# Nanobody changes at the surface of a carrier domain

The target is a carrier domain-containing protein from Paenibacillaceae.

Target sequence: MGAGDVNSMVKQTLAQLLAMHADQISDQDELYENLGIDSSTVVTLLLDLELACSVEFDMEALQPEHLATVGSLAEYIRELQSAQIEREG

Starting nanobody, numbered sequentially along the chain: QVQLQESGGGLVQAGGSLRLSCAASGSGPLVLYMGWYRQAPGKEREFVAGISVLGRTSYADSVKGRFTISRDNDTVYLQMNSLKPEDTAVYYCAALVILFGSGPRITYYWGQGTQVTVSS

Structure prediction before any mutation:
Amino acid sequence: MGAGDVNSMVKQTLAQLLAMHADQISDQDELYENLGIDSSTVVTLLLDLELACSVEFDMEALQPEHLATVGSLAEYIRELQSAQIEREG
Amino acid sequence: QVQLQESGGGLVQAGGSLRLSCAASGSGPLVLYMGWYRQAPGKEREFVAGISVLGRTSYADSVKGRFTISRDNDTVYLQMNSLKPEDTAVYYCAALVILFGSGPRITYYWGQGTQVTVSS
């Protein structure tokens, strides 16, 4: 999966969760400050992303930057996808 | 502020069982992950088992098939069966917590530990 595909999937997932249009979401948007993600929505977001991106989140390794912006979340997902491919390959 | 209190440790014969519990108090923030770590004399602290807010569990190879982690609300349990002398250690509960306020912050909280001693 290419880098642009993950960013698009993250934006589509956020758009559905937040009742926004994906075009209103940028890579630089902060999940909390710009998009209003909080404790009630973060679990749903992560579950939806696991399905959409075919990854399993590693909660033990989670860092604050992974949940900071749309772009940093997408980058974390790409890292997970890469690790998954290496295990299978 | 979150506080973790472990309980259920003790002395048990090899082949026996113990059930550890870890209760989180002051739990306004979201707990993303809870896990158990252990430290034996002369060894570094090591991962034992963990469970995420999404329900996924993971285990160290040395305990697979013998230990089971589970969660009920803000309490996590570790069922330890077929205990061996090498399981002797202080067991620590850990929680990865996200705090919302002026922005998301992720931090770990640790319990004080509970001693498990397995005699041969």

All structures, and the effects of all changes, are computed predictions rather than measurements.

## CDR3 and CDR1

The first candidate changes Phe100Gln in the binder's CDR3. The starting design, which serves as the reference, has no reliable pose, so its contacts are unknown. Carrying Phe100Gln, the modeled complex appears less stable. The candidate also lacks a reliable pose, leaving the loss of a hydrophobic ring as only a possible cause.

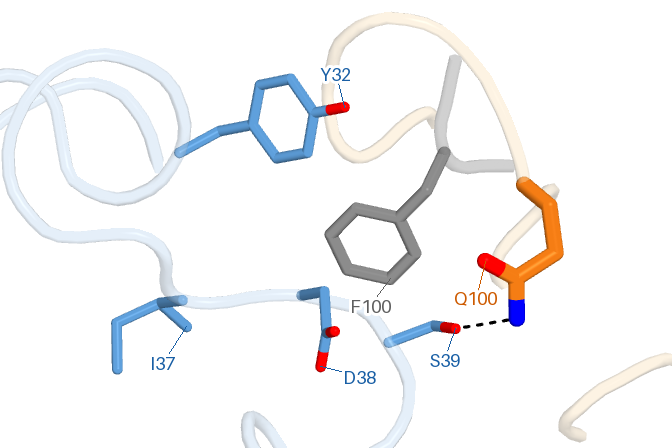
Phe100Gln near target Tyr32, Ile37, Asp38 and Ser39, with the old side chain gray, the new one orange and target residues blue. The close-ups each come from a single predicted structure, whose polar contacts are dashed; only those that persist from model to model count as bonds in the text.

Tyr108Ser replaces another CDR3 ring with a small polar group. When it is applied, predicted contact with the target should stay about the same. Ser108 finds no consistent partner, and the reference stands.

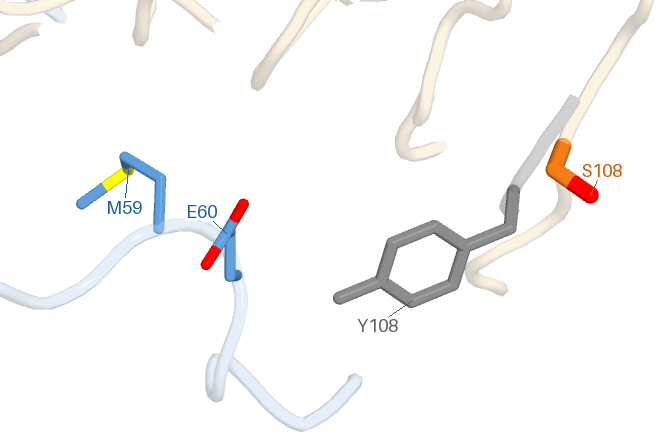
Tyr108Ser with target Met59 and Glu60.

Ser102Pro restricts the CDR3 backbone. When it is modeled, the complex is essentially unaffected. Neither version settles into a dependable pose, and the change is set aside.

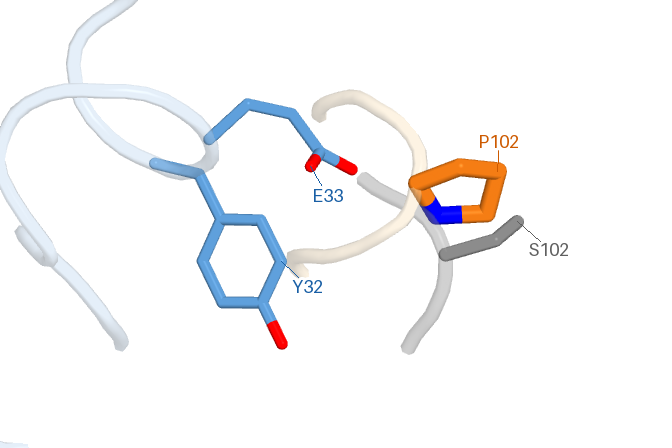
Ser102Pro with target Tyr32 and Glu33.

The next candidate combines Tyr33Phe, which removes a hydroxyl in CDR1, with Ser102Phe, which adds a ring to CDR3. Its predicted binding is on par with the reference. The pose remains uncertain, and neither change is kept.

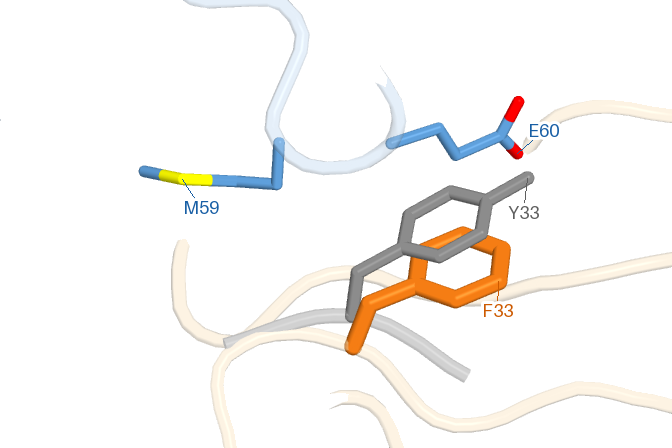
Tyr33Phe with target Met59 and Glu60.

Gly101Leu puts a bulky side chain at a flexible CDR3 position. The computed verdict is neutral. No dependable contacts emerge, so Gly101 stays.

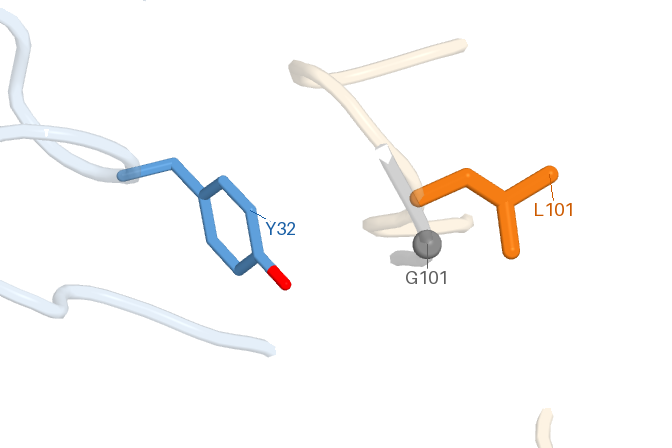
Gly101Leu with target Tyr32.

Tyr33Asp and Phe100Leu each remove an aromatic ring, the first also adding a negative charge. Carrying both, the modeled complex appears less stable than the reference. Without a trustworthy pose or separate tests, the cause is unresolved, and both are discarded.

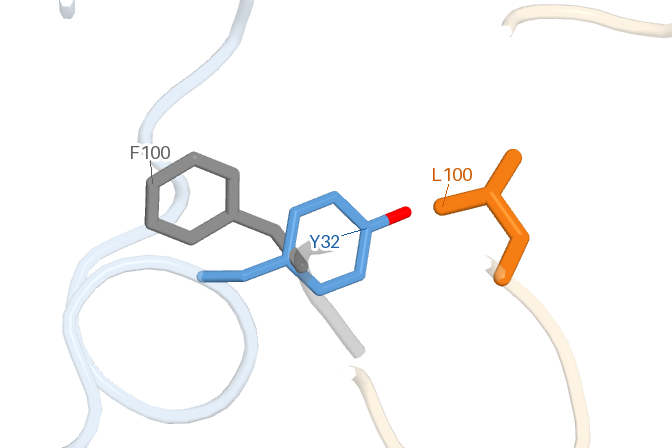
Phe100Leu with target Tyr32, the old binder laid onto the new pose.

Pro29Ile in CDR1 and Pro104Leu in CDR3 exchange two prolines for branched hydrophobic residues. When they are applied, predicted contact with the target should strengthen. Contacts can now be assigned: Ile29 grazes target Ser39, and Leu104 lightly meets target Leu67. Freer backbones or added hydrophobic surface may help, although this comparison cannot separate the two changes. The candidate becomes the reference.

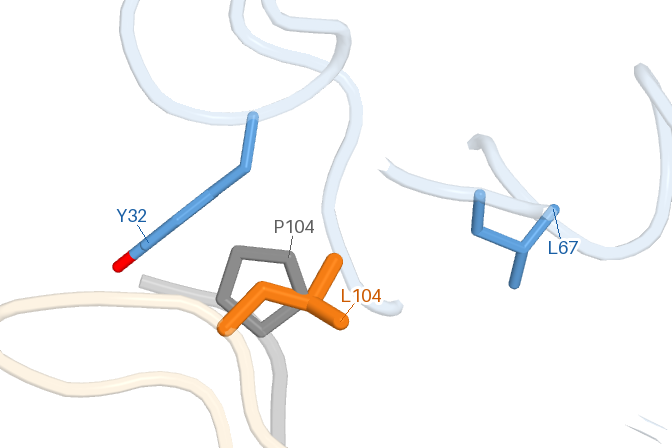
Pro104Leu with target Tyr32 and Leu67.

Leu96Met and Ile106Leu alter two CDR3 residues, the first resting against target Glu60 and the second against target Gln63 and Pro64. When the pair is modeled, the complex is destabilized and its pose becomes uncertain. Both changes preserve hydrophobicity, which suggests that shape matters at one or both sites. Neither is kept.

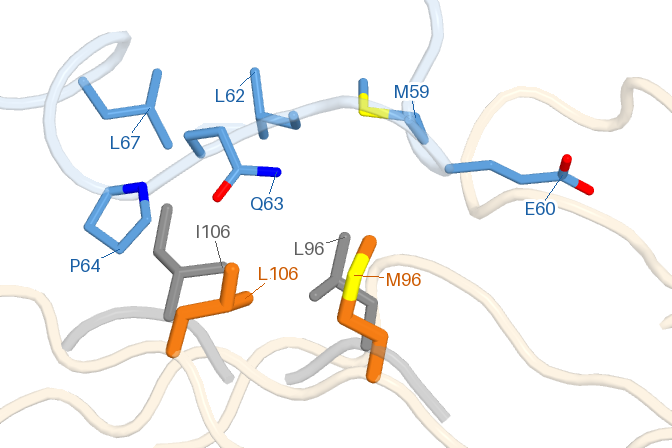
Ile106Leu and Leu96Met with target Met59, Glu60, Leu62, Gln63, Pro64 and Leu67.

Ser102Arg places a positive charge where the binder's serine just reaches target Glu33. This candidate is expected to bind about as well as the reference. Arg102 forms no lasting contact, so the nearby acid apparently goes unused, and Ser102 remains.

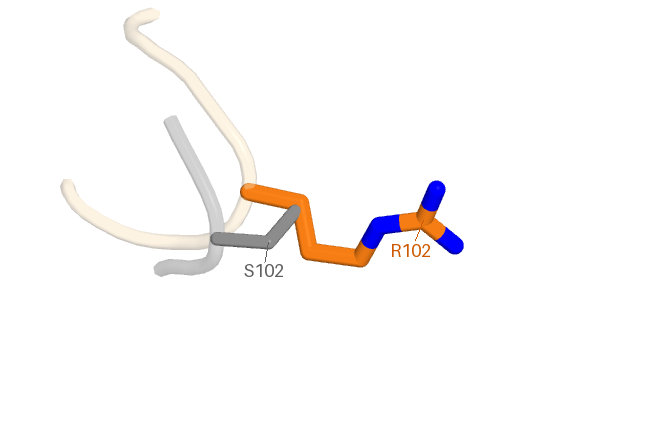
Close-up of Ser102Arg, with no target residue near enough to be drawn.

## CDR2 and the target from Leu47 to Met59

Arg56Tyr replaces a CDR2 arginine that forms salt bridges with target Glu50 and Glu56 and lies along the latter. The computed verdict is a loss. The candidate has no reliable pose, probably because a neutral tyrosine cannot pair with the two carboxylates as arginine does. Arg56 is retained.

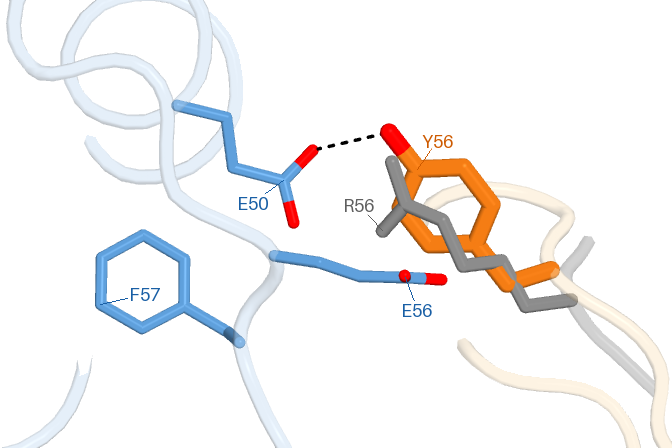
Arg56Tyr with target Glu50, Glu56 and Phe57.

Leu54Val shortens a CDR2 side chain that sits against target Leu47 and Met59. Carrying Leu54Val, the modeled complex appears far more stable than the reference. Val54 keeps the contact with Leu47 but no longer reaches Met59. Contacts alone do not explain the gain, though a compact side chain may let the loop seat more comfortably. This candidate is the new reference.

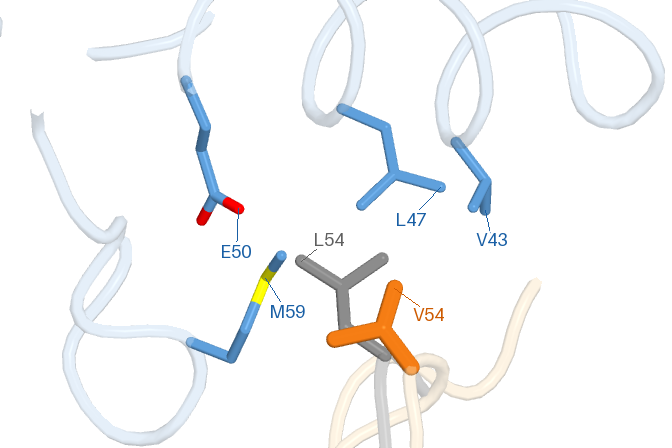
Leu54Val with target Val43, Leu47, Glu50 and Met59.

## The CDR3 tip and target Tyr32

Leu104Pro restores the starting residue at a binder position that now leans on target Tyr32. When it is applied, predicted contact with the target should weaken sharply. The model loses its defined pose, suggesting that leucine's hydrophobic reach, or the backbone shape it permits, supports the loop. This isolates a contribution from Leu104, which stays, but says nothing about Ile29.

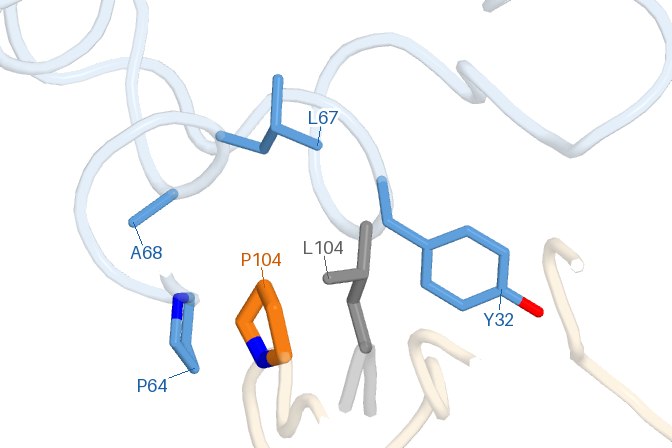
Leu104Pro with target Tyr32, Pro64, Leu67 and Ala68.

Ser102Pro is tested again in the current reference, where the serine only brushes target Glu33. When it is modeled, the complex is strongly destabilized. Pro102 lightly touches target Tyr32 and Glu33, binder Tyr33 gains a hydrogen bond to target Glu60, and binder Phe100 meets target Val42. However, the backbone of binder Gly101 loses its hydrogen bond to target Tyr32. Proline probably distorts the turn, a cost that may have been hidden earlier, when there was no settled pose to disturb. The change is rejected.

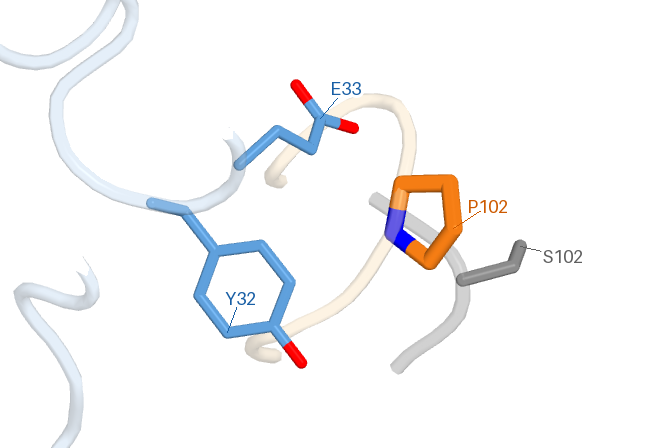
Ser102Pro with target Tyr32 and Glu33.

## Target residues Met59 to Leu62 and the adjoining loops

Tyr33Asp, now alone, replaces the CDR1 ring that lies against target Glu60. Predicted binding is much weaker than for the reference, and no reliable pose remains. Aspartate gives up the ring's surface and likely repels the target's glutamate, which also fits the earlier loss when it was paired with Phe100Leu. Tyr33 stays.

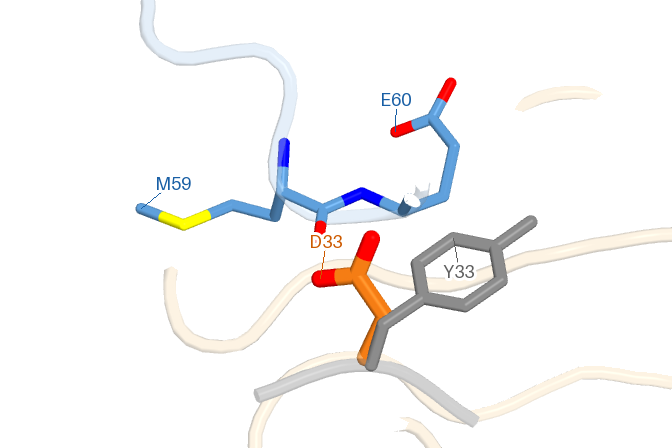
Tyr33Asp with target Met59 and Glu60, the variant laid onto the earlier design's pose.

Leu32Trp enlarges a CDR1 residue that contacts target Leu62. The computed verdict is a loss. Yet Trp32 reaches target Leu46, Phe57, Met59 and Leu62 and hydrogen-bonds to the backbone of target Asp58 and Met59. Binder Tyr33 also gains contact with target Met59, and binder Ile106 with target Leu62 and Gln63. These additions do not account for the result; the large indole may fit only with strain. Leu32 is retained.

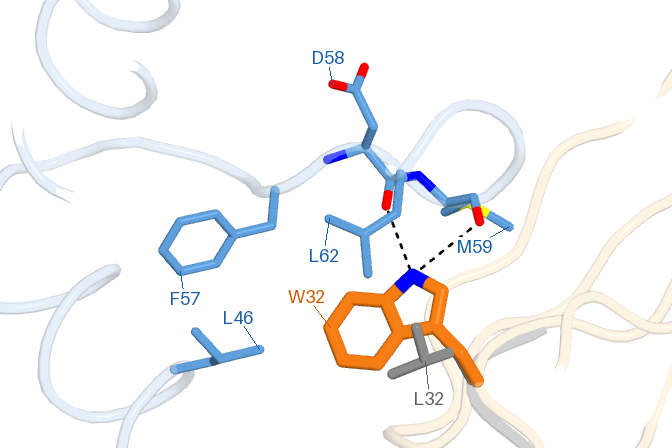
Leu32Trp with target Leu46, Phe57, Asp58, Met59 and Leu62.

Ser102Asn and Leu104Val change two CDR3 residues, one skimming target Glu33 and the other resting on target Tyr32. Carrying both, the modeled complex appears far less stable than the reference, and its pose is undefined. Valine may be too short to replace leucine, but asparagine could also contribute. Both are dropped.

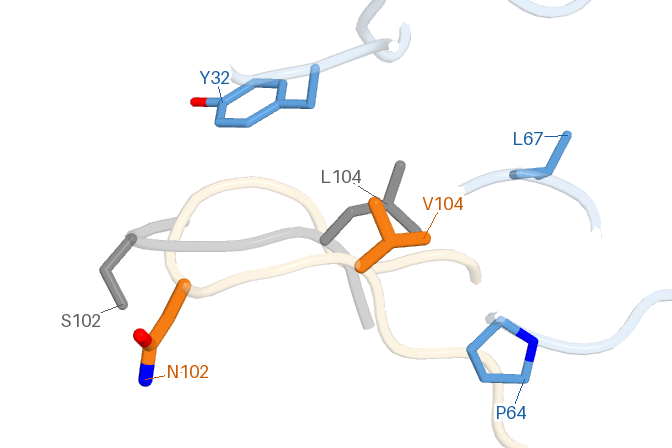
Leu104Val and Ser102Asn with target Tyr32, Pro64 and Leu67.

Leu96Asn introduces an amide at the base of CDR3, where leucine lies against target Glu60. When it is applied, predicted contact with the target should strengthen greatly. Asn96 keeps that contact and hydrogen-bonds to the backbone of target Met59, Glu60 and Leu62. Binder Leu32 and Tyr33 now reach target Met59, and framework Tyr37 gains a hydrogen bond to target Glu60, while binder Tyr108 loses its bond to that residue's backbone. The short amide probably satisfies main-chain polar groups that leucine could only cover. The candidate becomes the reference.

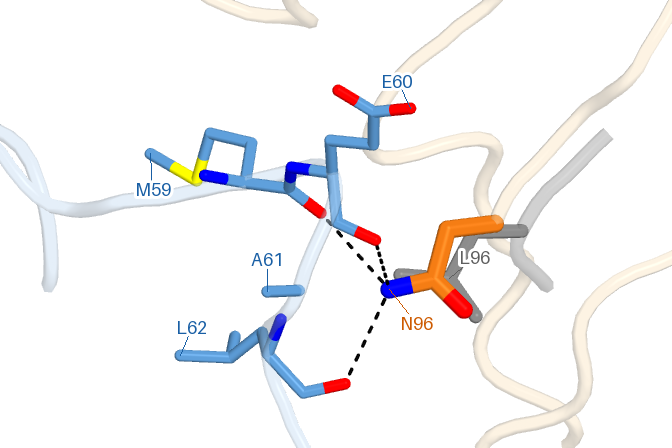
Leu96Asn with target Met59, Glu60, Ala61 and Leu62.

Asn96Lys and Ser102Pro replace that hydrogen-bonding asparagine and the serine at the edge of target Glu33. When they are modeled, the complex is strongly destabilized. Lys96 still touches target Glu60 and bonds to the backbone of Glu60 and Leu62, but not Met59, while Pro102 grazes target Tyr32 and Glu33. Binder Tyr33 loses contact with target Met59, and the hydrogen bonds from binder Tyr37 to target Glu60 and binder Gly101 to target Tyr32 disappear. Ser102Pro alone already produces a large loss in the previous reference, so lysine's share is unknown. Neither is kept.

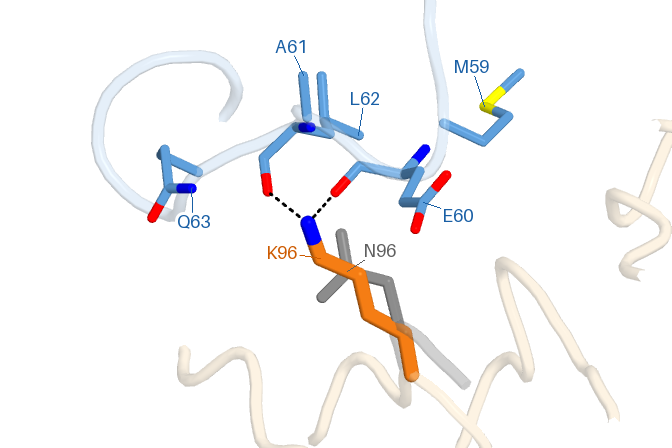
Asn96Lys with target Met59, Glu60, Ala61, Leu62 and Gln63.

## The final interface

The best design carries Pro29Ile, Leu54Val, Leu96Asn and Pro104Leu. It has a confidently modeled interface and is predicted to bind far better than the start.

Final sequence: QVQLQESGGGLVQAGGSLRLSCAASGSGILVLYMGWYRQAPGKEREFVAGISVVGRTSYADSVKGRFTISRDNDTVYLQMNSLKPEDTAVYYCAANVILFGSGLRITYYWGQGTQVTVSS

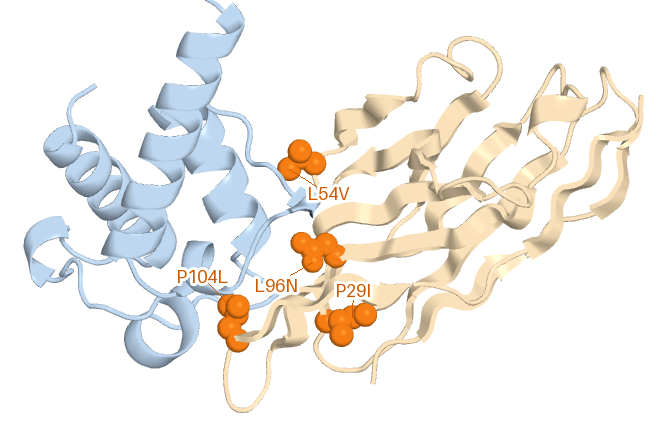
The whole final complex, with the target pale blue, the binder pale orange and side chains that differ from the start shown as orange spheres.

The predictions favor polar partners for the target's Met59 to Leu62 stretch. A short amide at binder position 96 engages the backbone there, while binder Tyr37 and Tyr108 hydrogen-bond to target Glu60 and binder Tyr33 lies over Met59 and Glu60. At target Glu50 and Glu56, they favor a positive side chain, supplied by binder Arg56.

Around these polar contacts, the models favor hydrophobic residues of fitting size: binder Val54 against target Leu47, Leu32 against target Met59 and Leu62, and Leu104 against target Tyr32. Binder Phe100 also meets that tyrosine, and Gly101 bonds to it through the backbone. Binder Leu30, Val53 and Ile98 cover target Val42 and Val43, and Ile106 covers target Leu62 to Pro64, though none of these four is tested alone.

The predictions argue against an acid at binder position 33, tryptophan at 32, tyrosine in place of Arg56, and proline at 102 or 104. They reward a close match of shape and polarity more than the sheer extent of contact.